A surface that mixes charged side chains with small nonpolar ones requires a binder to accommodate both, while competing with water for every polar contact. The site considered here, on a stress-response A/B barrel domain-containing protein from Microbacterium, was of this kind, and the binder was a 126-residue nanobody. All structures, and all gains, losses and neutral effects, were computed estimates rather than measurements.

Target sequence: MAIRHIVLFQLAASDPETRAAHAAEAKERLEALVGVVPGLLELTVSRNAAYEGENHDIVLDALFPDLAALEAYQVHPAHVEAARFVGSVRSGRAAIDLEV

Starting nanobody: DVQLVESGGGLVQAGGSLRVSCAASGRISSDATFGWFRQAPGKEREFVAAISWSSGSTYYADSVKGRFTISRDSAKNTVYLQMNSLKPEDTAVYYCAADNNGIPPHLMPEGVIDYWGQGTQVTVSS

The two are predicted to dock like this:
Amino acid sequence: MAIRHIVLFQLAASDPETRAAHAAEAKERLEALVGVVPGLLELTVSRNAAYEGENHDIVLDALFPDLAALEAYQVHPAHVEAARFVGSVRSGRAAIDLEV
Amino acid sequence: DVQLVESGGGLVQAGGSLRVSCAASGRISSDATFGWFRQAPGKEREFVAAISWSSGSTYYADSVKGRFTISRDSAKNTVYLQMNSLKPEDTAVYYCAADNNGIPPHLMPEGVIDYWGQGTQVTVSS
Repeated sequence: MAIRHIVLFQLAASDPETRAAHAAEAKERLEALVGVVPGLLELTVSRNAAYEGENHDIVLDALFPDLAALEAYQVHPAHVEAARFVGSVRSGRAAIDLEV
Repeated sequence: DVQLVESGGGLVQAGGSLRVSCAASGRISSDATFGWFRQAPGKEREFVAAISWSSGSTYYADSVKGRFTISRDSAKNTVYLQMNSLKPEDTAVYYCAADNNGIPPHLMPEGVIDYWGQGTQVTVSS
């Protein structure tokens, strides 16, 4: 069964311009993984549009053909590099994985 | 960043018990995974145990299953490794490790782990 991997991030910066720059860089780094990580079919990063300060700031939405592909992605060196950047700028993370 | 400080190592006789602790500080995700690795002289670092911060689910290396228990105290931001029925081959430096990016415990052995403690020595005499 295909897996949709959804991750919400809260960004740490209190300054809106810095937060937007961090969101843009997270998007660029994470979306670049498509074509690099085997089995990663789709990945988009999008900004929250409402209730800033309450909602998470960005969402990662990725598609995998099965759970094994998701697990390989999680430990893949290219993903680890992108996650390192995101980890340095985020203050919160929540995830859900859906069969689709 | 996450910082990890181990404590509780020491000398213990075979068959004995010891608990090591890992104090964590910094930005700890609710879905972080913590683990213990160990390195004996002349050997490569090897996985011992892992625990999910939020769910408490655990995963153990076969060599320690049934003898070691990993646990956490979220109020103290601390991870423990209770080691029972210790053997001389358990002698090693024990390292606390953390993944702050949500890998489940069973992927910890294969993960590229960014956060490590300085290690605490455990010596088991025969």

Numbering ran sequentially along each chain, without an antibody scheme. In the starting model, the binder's CDR3 loop met target E71, V80, A83 and R84, all helical, and both CDR1 and CDR3 reached target R90 in a loop and R93 in a strand. Each mutation was made in the best design so far, termed the parent.

D114E lengthened a CDR3 aspartate that lay against target R84 and formed a salt bridge with it. The mutation was predicted to be inconsequential and was not kept. E114 retained the salt bridge without the packing, and binder L107 gained contact with target V75. Either acid apparently could reach the arginine.

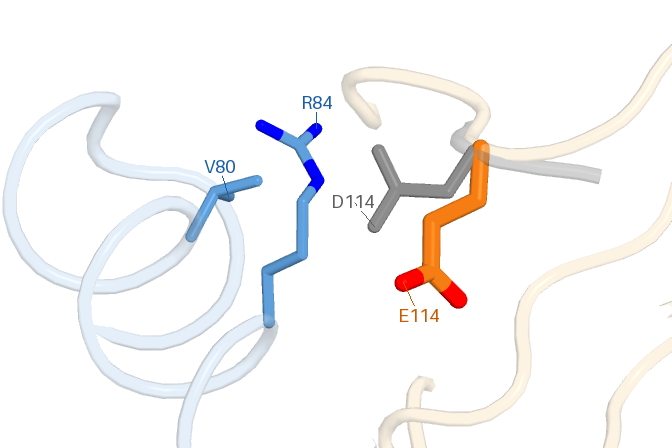
D114E beside target V80 and R84, with the old side chain in gray, the new one in orange and target residues in blue. Here and below, any dashes link polar atoms that lie close in one sampled model; only those that persist from model to model count as bonds in the text.

G102F placed an aromatic ring on a CDR3 glycine that only grazed target R93. The computed verdict was an improved binder, which became the parent. F102 packed against R93, and binder L107 against target V75. Covering the arginine with a ring probably outweighed the loss of three binder contacts: the D31 salt bridge to R93, the N100 backbone hydrogen bond to R90 and the packing of D114 against R84.

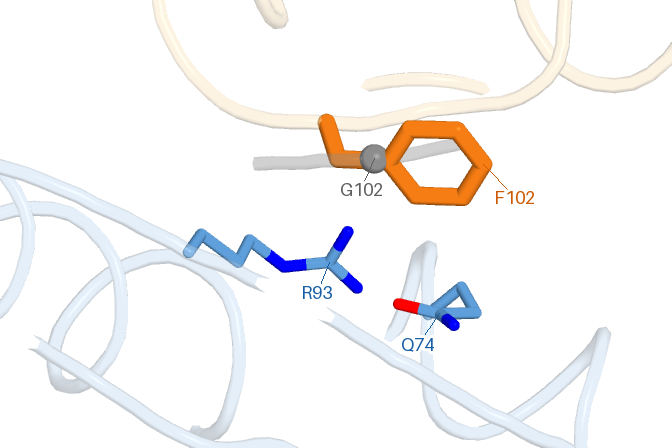
G102F with target Q74 and R93.

L107I rearranged a CDR3 side chain that rested on target E71, Q74 and V75. Relative to the parent, it was predicted to strongly disfavor complex formation and was discarded. I107 still touched E71 and V75 but lost Q74, suggesting that branching nearer the backbone fitted this helical surface poorly despite similar hydrophobicity.

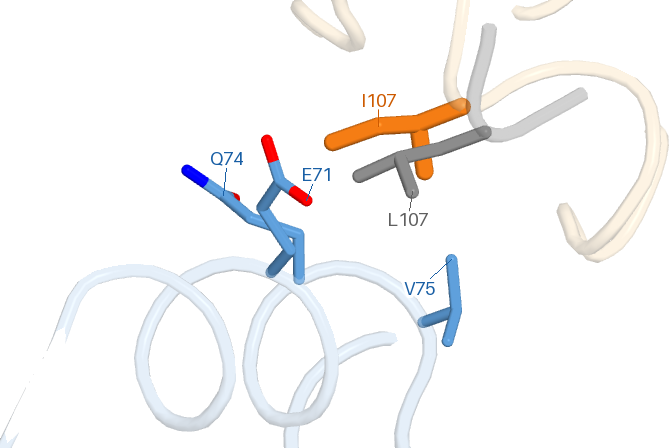
L107I with target E71, Q74 and V75.

D114G removed the CDR3 carboxylate paired with target R84. This variant was expected to bind about as well as the parent, which was retained. Glycine scarcely reached R84, but binder N101 gained packing and a hydrogen bond to the backbone at target A83. The salt bridge thus seemed either to contribute little or to be replaceable.

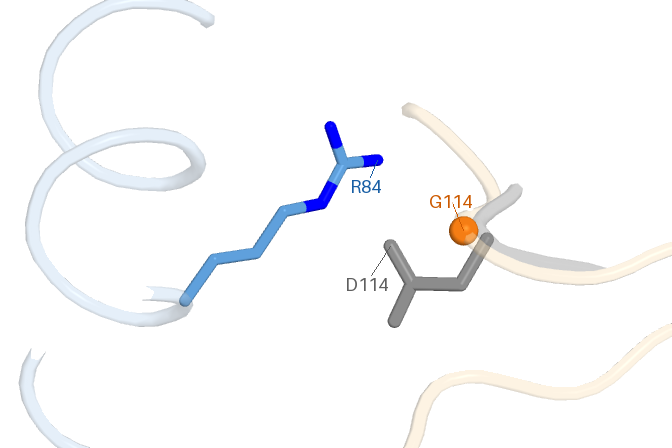
D114G with target R84.

S29F enlarged a CDR1 serine in marginal contact with target R90. Predicted affinity rose, and the mutation was carried forward. F29 lay across target G87, R90 and S91, although binder D31 stopped packing against target R93. The ring probably buried surface that serine was too small to cover.

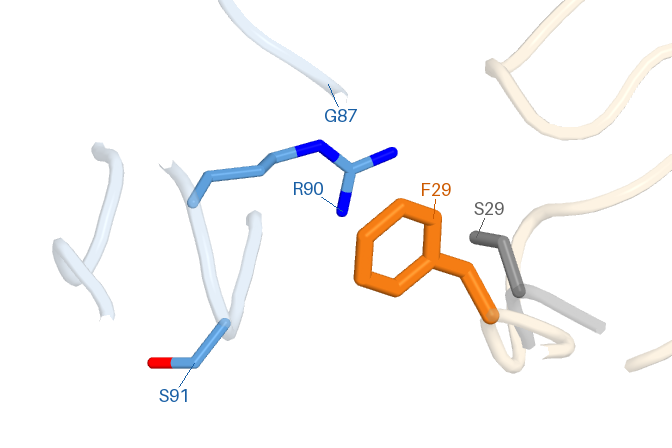
S29F with target G87, R90 and S91.

D31Y replaced a CDR1 aspartate that by then formed a salt bridge with target R90. It lowered computed affinity sharply and was rejected. Y31 hydrogen-bonded to R90 and packed against R90 and R93, and binder N100 regained its backbone bond to R90, but binder F29 lost target G87. The added contacts apparently could not make up for the missing charge pair and the disturbance to F29.

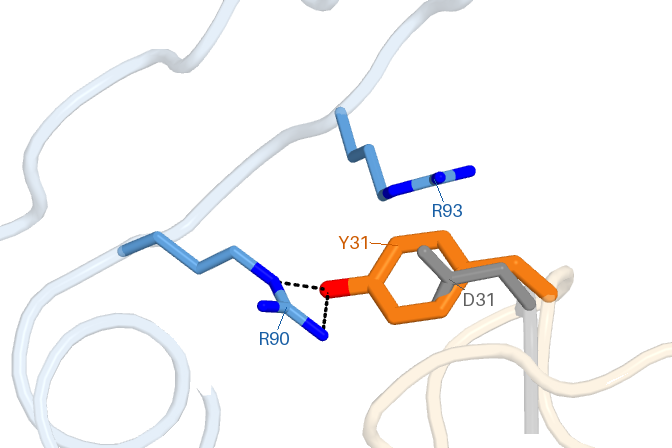
D31Y with target R90 and R93.

F102H put a smaller, more polar ring at the CDR3 position lying on target R93. The prediction was detrimental, so phenylalanine stayed. Histidine still covered R93, but packing was lost between binder H106 and target E71, and between binder L107 and target Q74. The phenyl ring may have helped seat the neighboring stretch of CDR3.

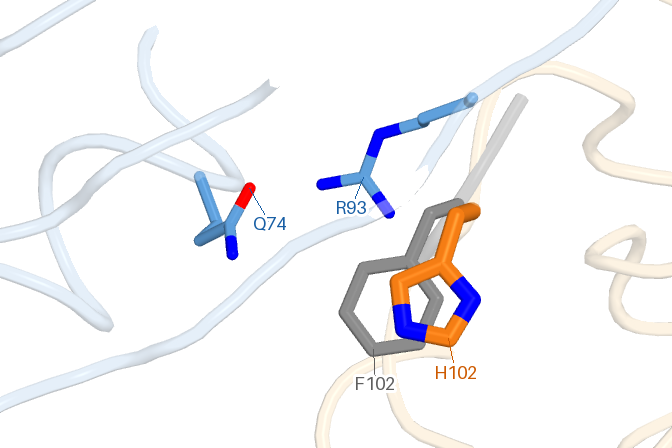
F102H with target Q74 and R93.

E110D shortened a CDR3 glutamate that brushed target V75. The variant was modelled as an equivalent binder and was not adopted. D110 settled against V75, and binder D31 against target R93, but these contacts seemed to add little.

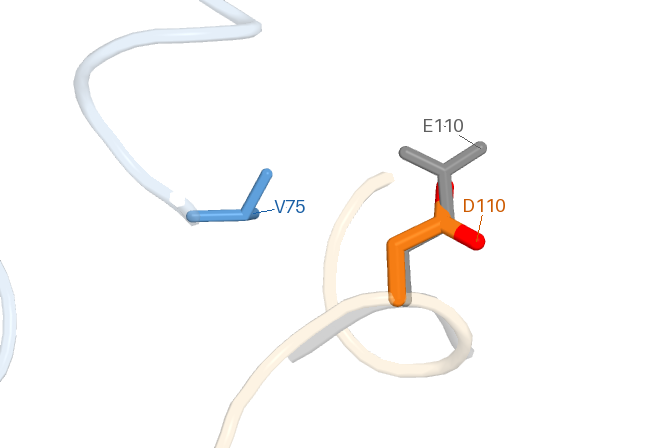
E110D with target V75.

P109T exchanged a CDR3 proline that had no persistent target contact. It was predicted to favor complex formation and joined G102F+S29F in the parent. T109 made no lasting contact either, but the binder's I113 backbone gained a hydrogen bond to target R84, and its N101 gained one to target R90. Binder V112 shifted from target V80 to V75, which binder L107 released. Removing proline's backbone constraint plausibly let the loop settle differently.

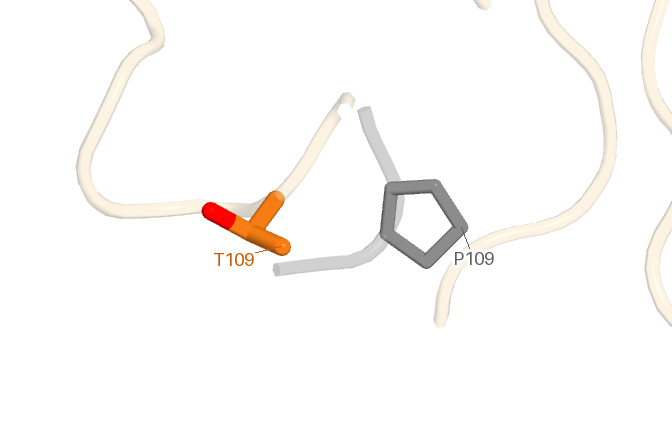
P109T, with no target residue near enough to be drawn.

G111V added a branched side chain to a CDR3 glycine that lightly touched target V80 and R84. The variant was expected to bind about as tightly as the parent and was set aside. V111 met target P77, a contact that appeared to bring no net benefit.

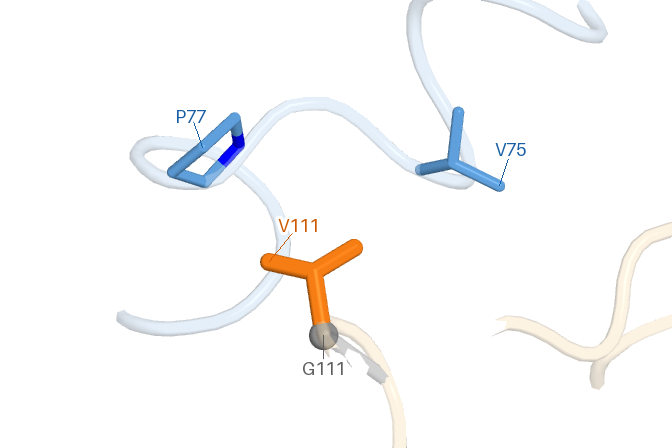
G111V with target V75 and P77.

D31Y was next made in the parent carrying P109T, where binder D31 still paired with target R90. Predicted affinity fell steeply, and aspartate was kept. Tyrosine again hydrogen-bonded to R90 and lay against R90 and R93, while binder F29 this time lost R90. Both backgrounds pointed to a preference for a compact acid beside F29, although charge and size were not separated.

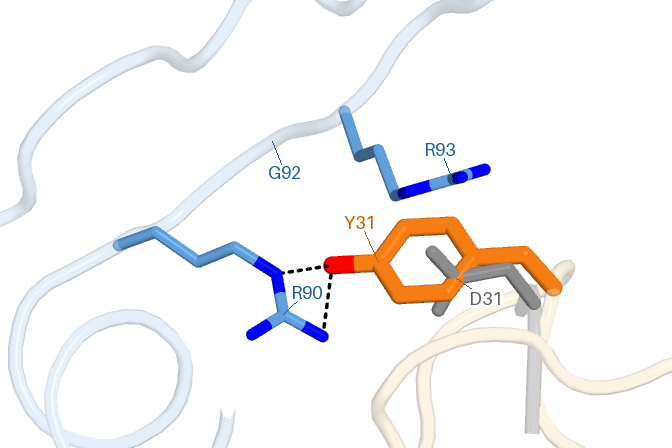
D31Y with target R90, G92 and R93.

I113R introduced a positive charge at the CDR3 residue whose backbone hydrogen-bonded to target R84. It greatly reduced modelled affinity and was dropped. R113 held no stable contact with the target, and binder L107 and E110 replaced V112 against target V75. Repulsion from the arginine-rich site, or loss of isoleucine's support for the loop, could have broken the backbone bond.

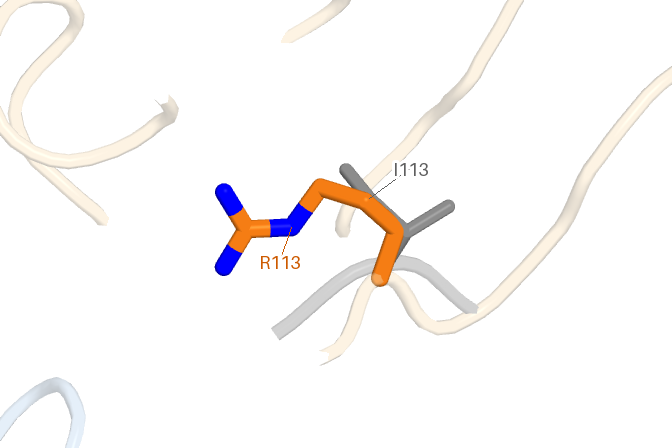
I113R, with no target residue close enough to appear.

F29E substituted an acid for the CDR1 ring then resting on target R90 and S91. The mutation was computed to be detrimental and was not retained. E29 formed a salt bridge with R90 but gave up the packing. With binder D31 already paired to that arginine, a second acid was probably worth less than a broad nonpolar face.

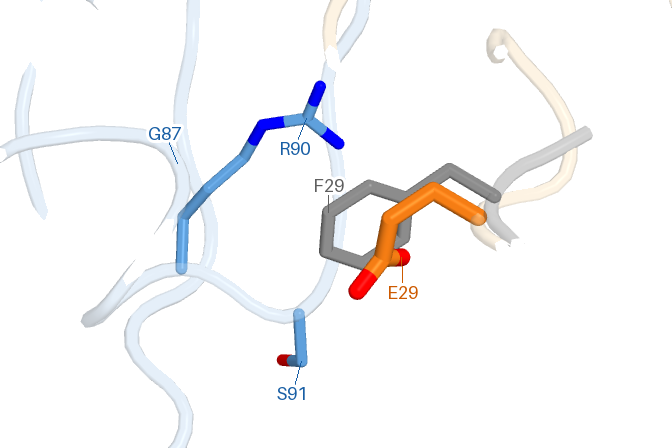
F29E with target G87, R90 and S91.

D99N neutralized a CDR3 aspartate that lacked any sustained target contact. The prediction was an improved binder, which became the parent. N99 likewise made no sustained contact, while binder L107 regained target V75 and binder N101 lost its hydrogen bond to target R90. These changes did not clearly explain the gain, though an effect on loop conformation was possible.

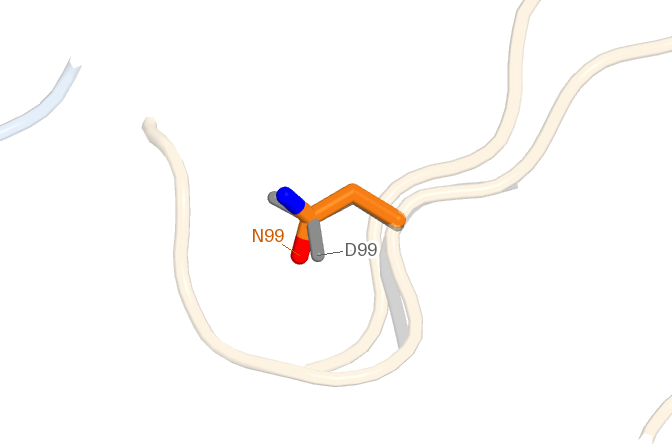
D99N, with no target residue near enough to be shown.

S55G removed the side chain of a CDR2 serine that did not consistently touch the target. It was predicted to leave complex formation essentially unaffected, and the parent stood. Glycine was equally uninvolved, as suited a position outside the interface.

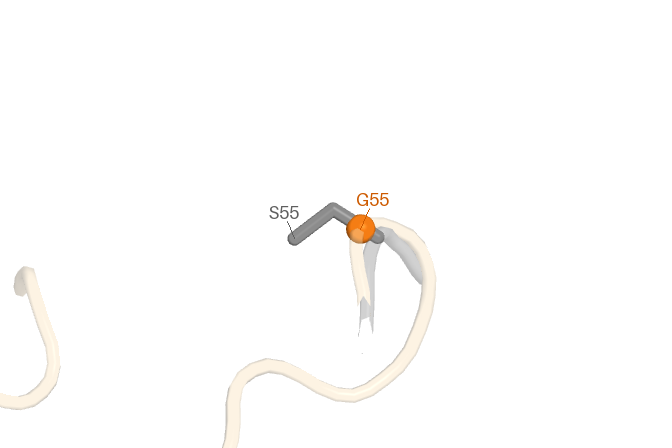
S55G, with no target residue within drawing range.

F102Y added a hydroxyl to the CDR3 ring covering target R93. This variant was expected to bind less well than the parent and was discarded. Y102 still packed against R93, so the contacts offered no explanation. Together with F102H, the result suggested that added ring polarity was unfavorable here, perhaps through the cost of shedding water.

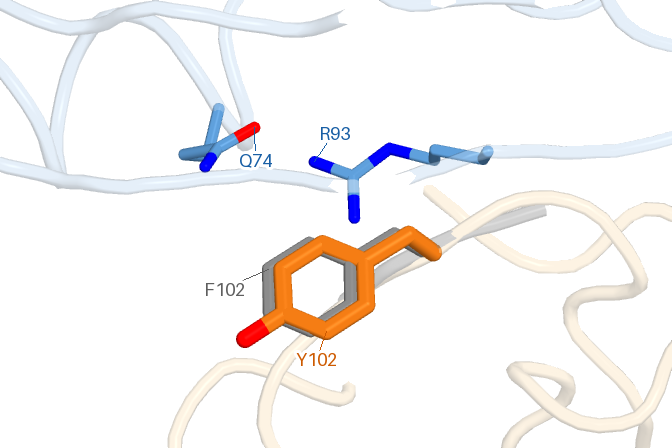
F102Y with target Q74 and R93.

The best design overall was S29F+D99N+G102F+P109T. It was predicted to bind far better than the starting nanobody, and its interface was modelled with confidence.

Final sequence: DVQLVESGGGLVQAGGSLRVSCAASGRIFSDATFGWFRQAPGKEREFVAAISWSSGSTYYADSVKGRFTISRDSAKNTVYLQMNSLKPEDTAVYYCAANNNFIPPHLMTEGVIDYWGQGTQVTVSS

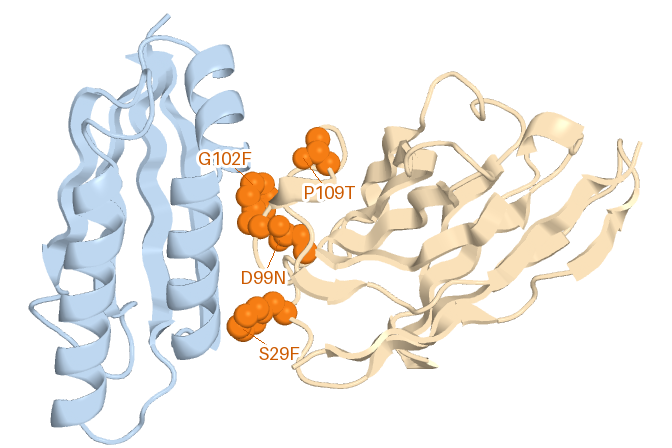
The whole final complex, with the target in pale blue, the binder in pale orange and side chains differing from the start as orange spheres.

Taken together, the predictions favored a different partner for each target arginine. R93 was best covered by phenylalanine at binder position 102, and R90 by phenylalanine at 29 together with aspartate at 31. R84 took a hydrogen bond from the backbone of binder I113, whereas its salt bridge to binder D114 was dispensable when tested. On the helical surface, binder L107 spanned target E71, Q74 and V75, which were also met by binder H106, I103 and V112, respectively. Threonine at 109 and asparagine at 99 appeared to help the binder indirectly. The predictions disfavored histidine or tyrosine at 102, glutamate at 29 and, most strongly, tyrosine at 31, isoleucine at 107 and arginine at 113.